Interviewer: What part of the target does the binder cover?

Designer: The target is an excisionase-family DNA binding domain-containing protein from Brevibacterium. The surface in question spans an early helical region with its adjoining loops, a later helix and the C-terminal tail, mixing hydrophobic and charged side chains.

Interviewer: The target sequence is: MSDSPMRPRAYSTTDAAKYLGISRHTLEAWRVQGRGPAYRRLGTGHAARAMYLVEDLDSWIDSLETVGGGR

The starting binder, a nanobody numbered sequentially along its chain, is: QVQLVETGGGLVQAGGSLRLSCAASGSIFSIYAMGWFRQAPGKEREFVATIRWRSGRTYYADSVKGRFTISRDNGKNMVYLQMHSLKPEDTAIYYCAARVLDPETLKTVYRYWGQGTQVTVSS

The two are predicted to dock like this:
């Protein structure tokens, strides 16, 4: 069966955290720590906000080590 | 907690087919991927196939590529392993496992495992 072609390309911090199965606070902490998935700042000046591309979320998850190795 | 229950194992002749099912329940939103593993008597457990929970991306061990297909059911917490062209070397207990993120270590781990289902392929 074909996949649905309509899915969000980018998520807010809240929705990215849901996608990853973690709290928003954890994801925000990772940004401060320089850890976690890549994100972009959208908007200009002081209103810039973090947005997470689905491709970057998936790439980051795929890059994580599995305990004991493997997939 | 995530609970996993495998079904669909049995005895089949070489060249035959089986479909294994894995039902997941509990804290399913924490699952990153579901995997199938197998362990033959006297051997180490080995990876068979995995499917990413949200994207549906799949990965397979070289020994099963082209013969096995992992999939998930839309709207259900079910994962399947469709096995074709079965060989006696596929005889094993097959385990379903759930891979979750450990936020403290930034690693993933197959933390939750089913009890397994026996697949026996006679020559």

What kind of evidence do we have?

Designer: All structures and binding outcomes here are computational predictions, and none has been measured. Each step is compared with the best design so far, the reference.

Interviewer: The first mutation is L101I, in the binder's CDR3. What does the leucine touch?

Designer: That is unknown, since the starting design has no reliably predicted placement. With isoleucine, predicted affinity rises, and this becomes the reference. I101 rests against target L20, W60 and I61. Its branched hydrocarbon side chain plausibly suits this hydrophobic patch, though the leucine's contacts aren't available for comparison.

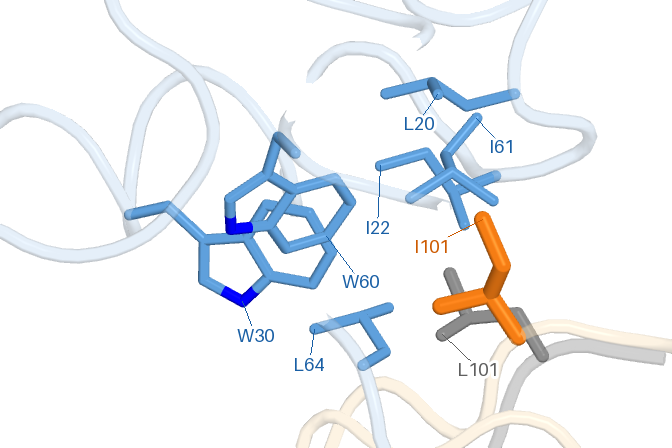
L101I near target L20, W60 and I61, with the old side chain gray, the new one orange and target residues blue. The close-ups each come from a single predicted structure, whose polar contacts are dashed; the text goes by what most predictions agree on, which may be fewer bonds.

Interviewer: What about Y32I, in CDR1?

Designer: The tyrosine lies against target I61. The variant is expected to be a much stronger binder, so it is kept. I32 contacts target L20 instead, while binder I101 shifts from target I61 to L64 and binder R52 takes up I61. The smaller side chain may let its neighbours settle better over the patch.

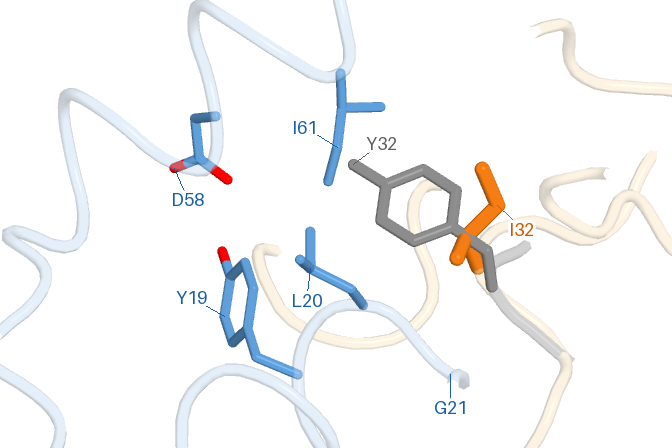
Y32I with target L20, I61 and their neighbours.

Interviewer: Next come T108H and Y110E together, both in CDR3.

Designer: T108 touches target L64, hydrogen-bonds to T66 and pairs backbone to backbone with E65 and V67. Y110 lies against target T66 and R71 and hydrogen-bonds to R71's backbone. Predicted affinity falls sharply, and the reference stays. The variant cannot be placed with confidence. Its grip on the tail is probably disrupted, but this step can't say which mutation is responsible.

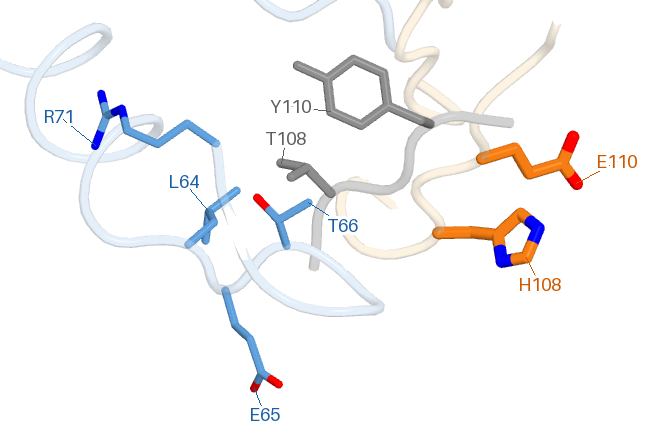
T108H and Y110E overlaid on the earlier design's pose, beside target L64, E65, T66 and R71.

Interviewer: And the pair F29S and L106I?

Designer: F29, in CDR1, only grazes target K18 and G21. L106, in CDR3, sits against target W30, R35 and W60. This pair is expected to give a stronger binder, and both mutations carry forward. S29 and I106 touch the same residues as their predecessors, so the contacts don't explain the gain, and neither can take the credit alone.

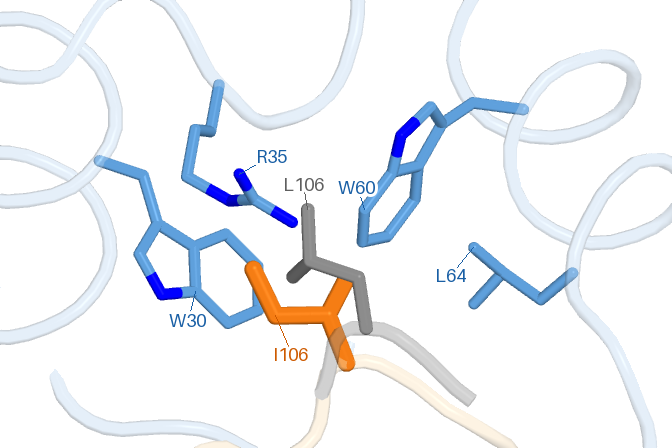
L106I with target W30, R35, W60 and L64.

Interviewer: R52K swaps one positive residue for another in CDR2. What happens?

Designer: The arginine forms salt bridges with target D58 and D62 and leans on I61. Predicted affinity falls with lysine, so R52 stays. K52 keeps only the D62 bridge, although binder R54 gains a hydrogen bond to target Y19's backbone. Arginine's broad guanidinium group probably spans the acidic pair better than lysine's single amine.

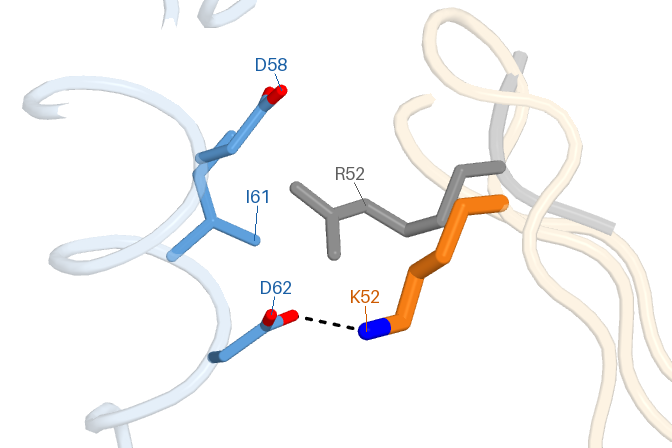
R52K with target D58, I61 and D62.

Interviewer: How about its neighbour, with W53V?

Designer: The tryptophan has no consistent contact with the target. Predicted affinity is essentially unchanged, and the reference stands. Valine makes no lasting contact either, which suggests this side chain contributes little to the interface.

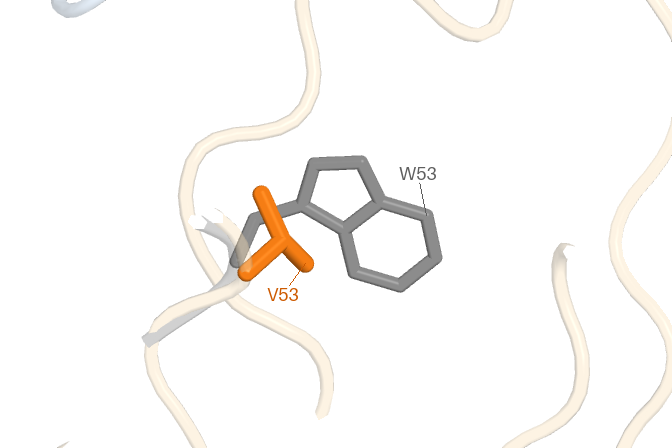
W53V, with no target residue close enough to draw.

Interviewer: Still in CDR2, what does S55T do?

Designer: The serine brushes target R7, Y19 and D58. The variant is expected to bind about as well, and it isn't adopted. Threonine brushes Y19 and D58, while binder I32 loses its contact with target L20. This edge position seems to have room for a methyl group without benefiting from it.

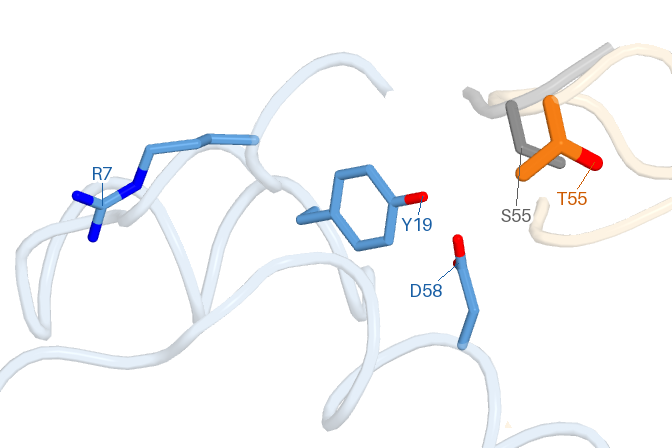
S55T with target R7, Y19 and D58.

Interviewer: R99A shortens a CDR3 side chain. What does the arginine touch?

Designer: It lies against target R71, the final residue of the tail. With alanine the design is expected to be a stronger binder, and it becomes the reference. A99 has no persistent contact, but binder T50 now meets R71 and binder R52 hydrogen-bonds to its backbone. R52 gives up target D58 and I61, and binder T108 leaves target L64.

Removing a bulky positive neighbour may let R71 settle against the nanobody. Charge relief is unlikely to be the whole story, since the positive R52 now sits near R71.

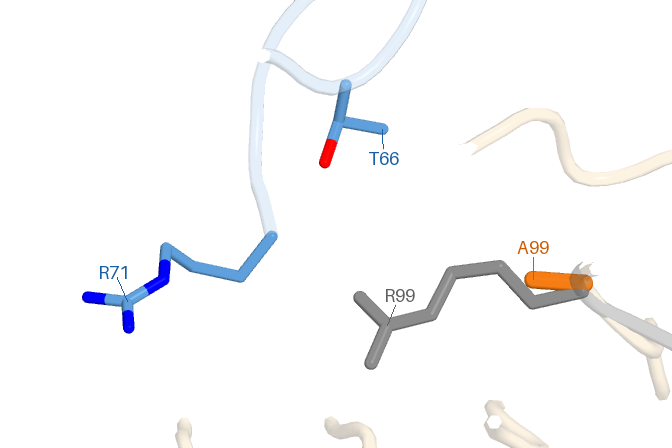
R99A with target T66 and R71.

Interviewer: Now position 108 changes alone, with T108I.

Designer: In this reference, T108 pairs its backbone with target E65 and V67 and touches T66. Predicted affinity holds about level, so threonine stays. Isoleucine keeps those interactions and also reaches target L64. The backbone pairing probably matters more than the extra hydrophobic contact.

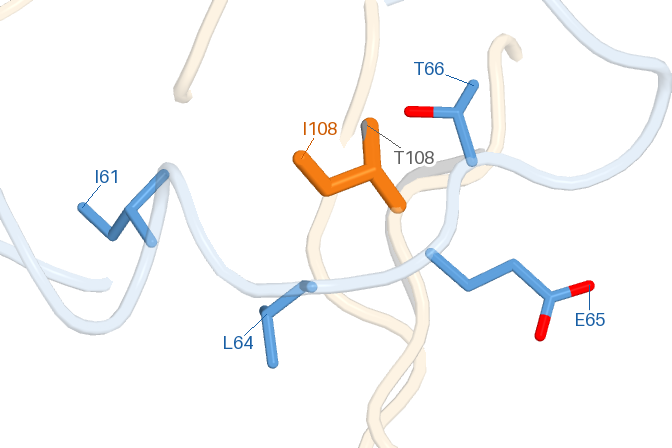
T108I with target I61, L64, E65 and T66.

Interviewer: And T108L, replacing that same threonine beside target T66?

Designer: No real change in affinity is predicted, and the reference remains. Leucine preserves the backbone pairing and the T66 contact. Elsewhere, binder S30, I32 and F47 pick up target G21, I61 and G70 respectively, while binder Y59 loses its hydrogen bond to target R71. The threonine's hydroxyl appears dispensable.

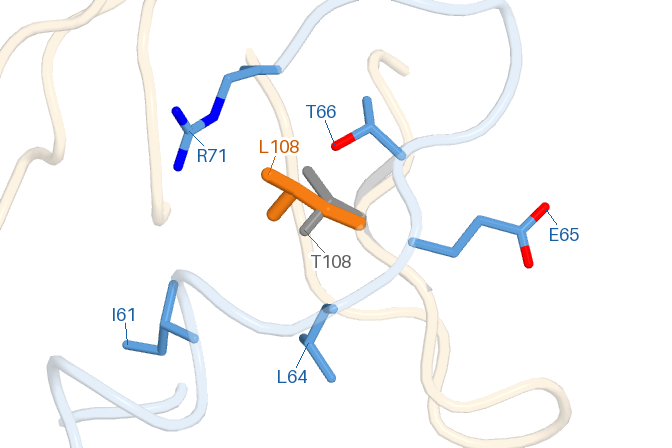
T108L with target L64, E65, T66 and nearby residues.

Interviewer: What does Y110Q do by itself?

Designer: It replaces the tyrosine that lies along target T66 and R71 and bonds to R71's backbone. The result is expected to be a far weaker binder, and Y110 is retained. No trustworthy placement emerges. Glutamine can hydrogen-bond but lacks the ring's reach and flat surface, which probably support the tail. Losing this tyrosine could also account for the earlier result with T108H and Y110E.

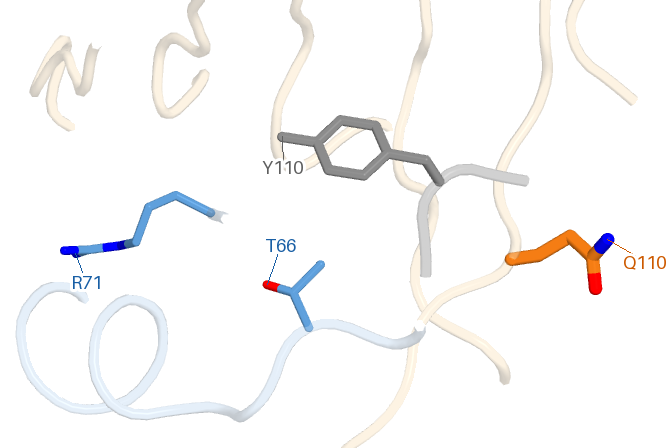
Y110Q overlaid on the earlier design's pose, beside target T66 and R71.

Interviewer: Back in CDR1, what about S29G?

Designer: The serine has only glancing contact with target K18 and G21. Predicted affinity hardly moves, so serine stays. Glycine skims the same residues, suggesting that the serine side chain adds little here.

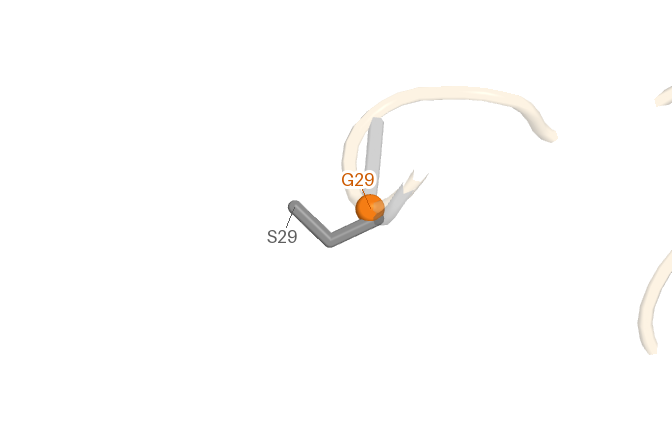
S29G, with no target residue near enough to draw.

Interviewer: R57H is in CDR2. What is that arginine doing?

Designer: It rests on target D58 and forms a salt bridge with D62. The histidine variant is expected to be a comparable binder, and the reference is unchanged. H57 hydrogen-bonds to D62, while binder Y59 stops lying against that aspartate. A hydrogen bond seems an adequate substitute for this salt bridge.

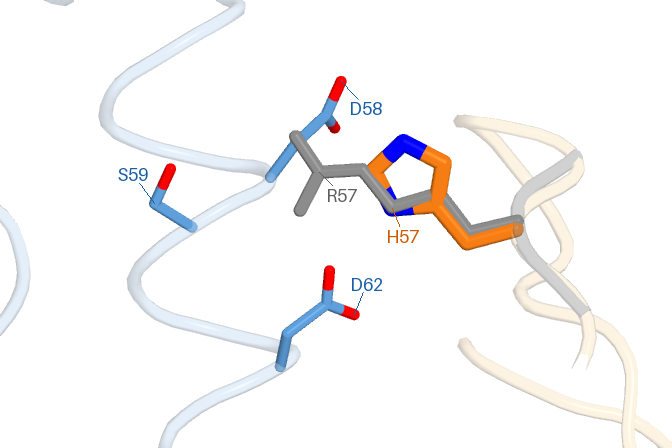
R57H with target D58, S59 and D62.

Interviewer: And R57N, in place of the same arginine next to target D58 and D62?

Designer: Predicted affinity again stays about the same, and R57 remains. Asparagine also hydrogen-bonds to D62, and binder Y59 loses its hydrogen bond to target R71. Together, these two steps suggest that a polar partner for D62 is enough here, with no need for a positive charge.

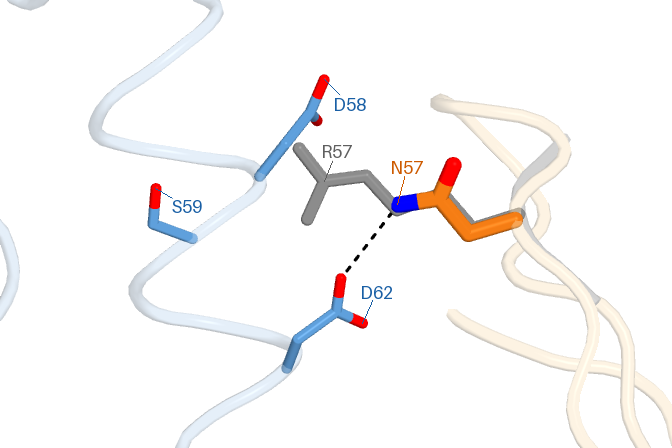
R57N with target D58, S59 and D62.

Interviewer: T108Q puts a longer polar side chain in CDR3. How does it fare?

Designer: The threonine it replaces touches target T66 and pairs with the E65 and V67 backbone. Expected binding strength is much the same, so the reference holds. Glutamine keeps all that and adds hydrogen bonds to T66 and R71's backbone, while binder I101 reaches target W30. Exposed hydrogen bonds may simply replace ones made with water. What isoleucine, leucine and glutamine share with threonine is the backbone pairing.

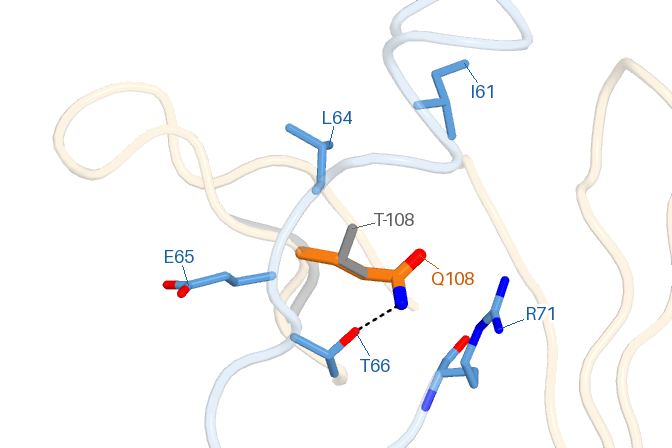
T108Q with target E65, T66, R71 and nearby residues.

Interviewer: What about V109P, next door?

Designer: The valine sits against target V67. Predicted affinity falls steeply, and valine is kept. Proline still touches V67, but binder T108 shifts from target T66 to L64, and binder Y59 loses its contact with target D62 and its hydrogen bond to R71. Binder F47 and I101 gain target G70 and I22 respectively. Proline's rigid ring may distort the CDR3 stretch that runs alongside the tail, though the contacts only partly explain so large a drop.

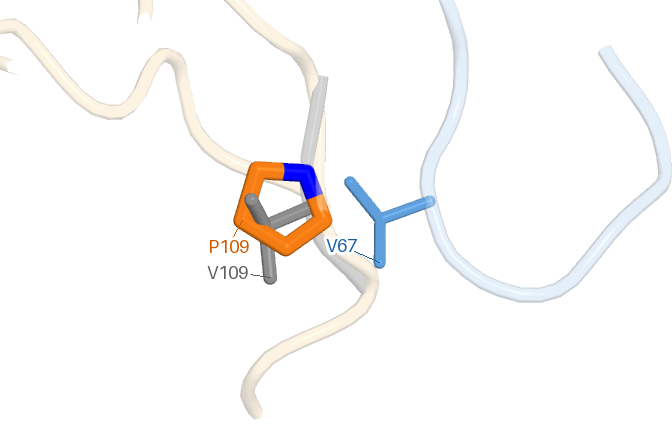
V109P with target V67.

Interviewer: And Y59R, in the binder's CDR2?

Designer: The tyrosine lies against target D62 and R71 and hydrogen-bonds to both. This variant is expected to be a weaker binder, so it is set aside. R59 finds no stable partner, and binder F47, T50 and R52 lose contacts with R71. New contacts elsewhere, including backbone pairing between binder Y110 and target V67, don't compensate. Arginine could in principle pair with D62, but it probably repels R71 and removes the ring supporting it.

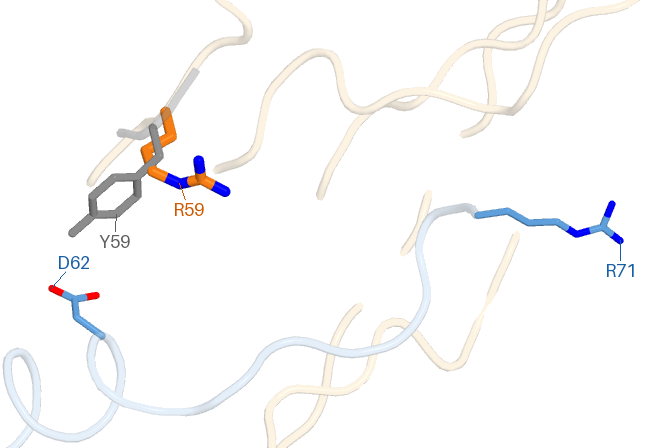
Y59R with target D62 and R71.

Interviewer: Which design is best overall?

Designer: The one carrying F29S, Y32I, R99A, L101I and L106I. It has a confidently predicted interface and is expected to be a much stronger binder than the start.

Its sequence is: QVQLVETGGGLVQAGGSLRLSCAASGSISSIIAMGWFRQAPGKEREFVATIRWRSGRTYYADSVKGRFTISRDNGKNMVYLQMHSLKPEDTAIYYCAAAVIDPETIKTVYRYWGQGTQVTVSS

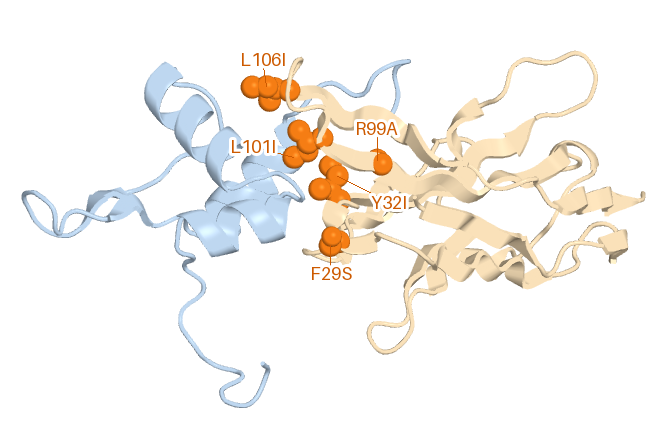
The whole final complex, with the target pale blue, the binder pale orange and side chains that differ from the start as orange spheres.

Interviewer: So what does this target want from a binder?

Designer: The predictions favor branched hydrophobic side chains on its nonpolar surface: binder I32 on target L20, and binder I101 on target L20, W60 and L64. Binder I106 covers target W30, R35 and W60, though its own benefit isn't isolated.

Along the tail, they favor an extended CDR3. Binder K107 forms a salt bridge with target E65, position 108 pairs through its backbone and accepts varied side chains, and V109 meets target V67. Target R71 is best accommodated by tyrosines at binder positions 59 and 110, helped by framework F47 and CDR2 T50, with a small residue at 99.

Near target D62, arginine is preferred to lysine at binder position 52, while a hydrogen-bonding residue suffices at 57. Binder positions 29, 53 and 55 tolerate the single mutations tried. The predictions argue against proline at 109, arginine at 59 or 99, and trading the ring of Y110 for a flexible polar side chain.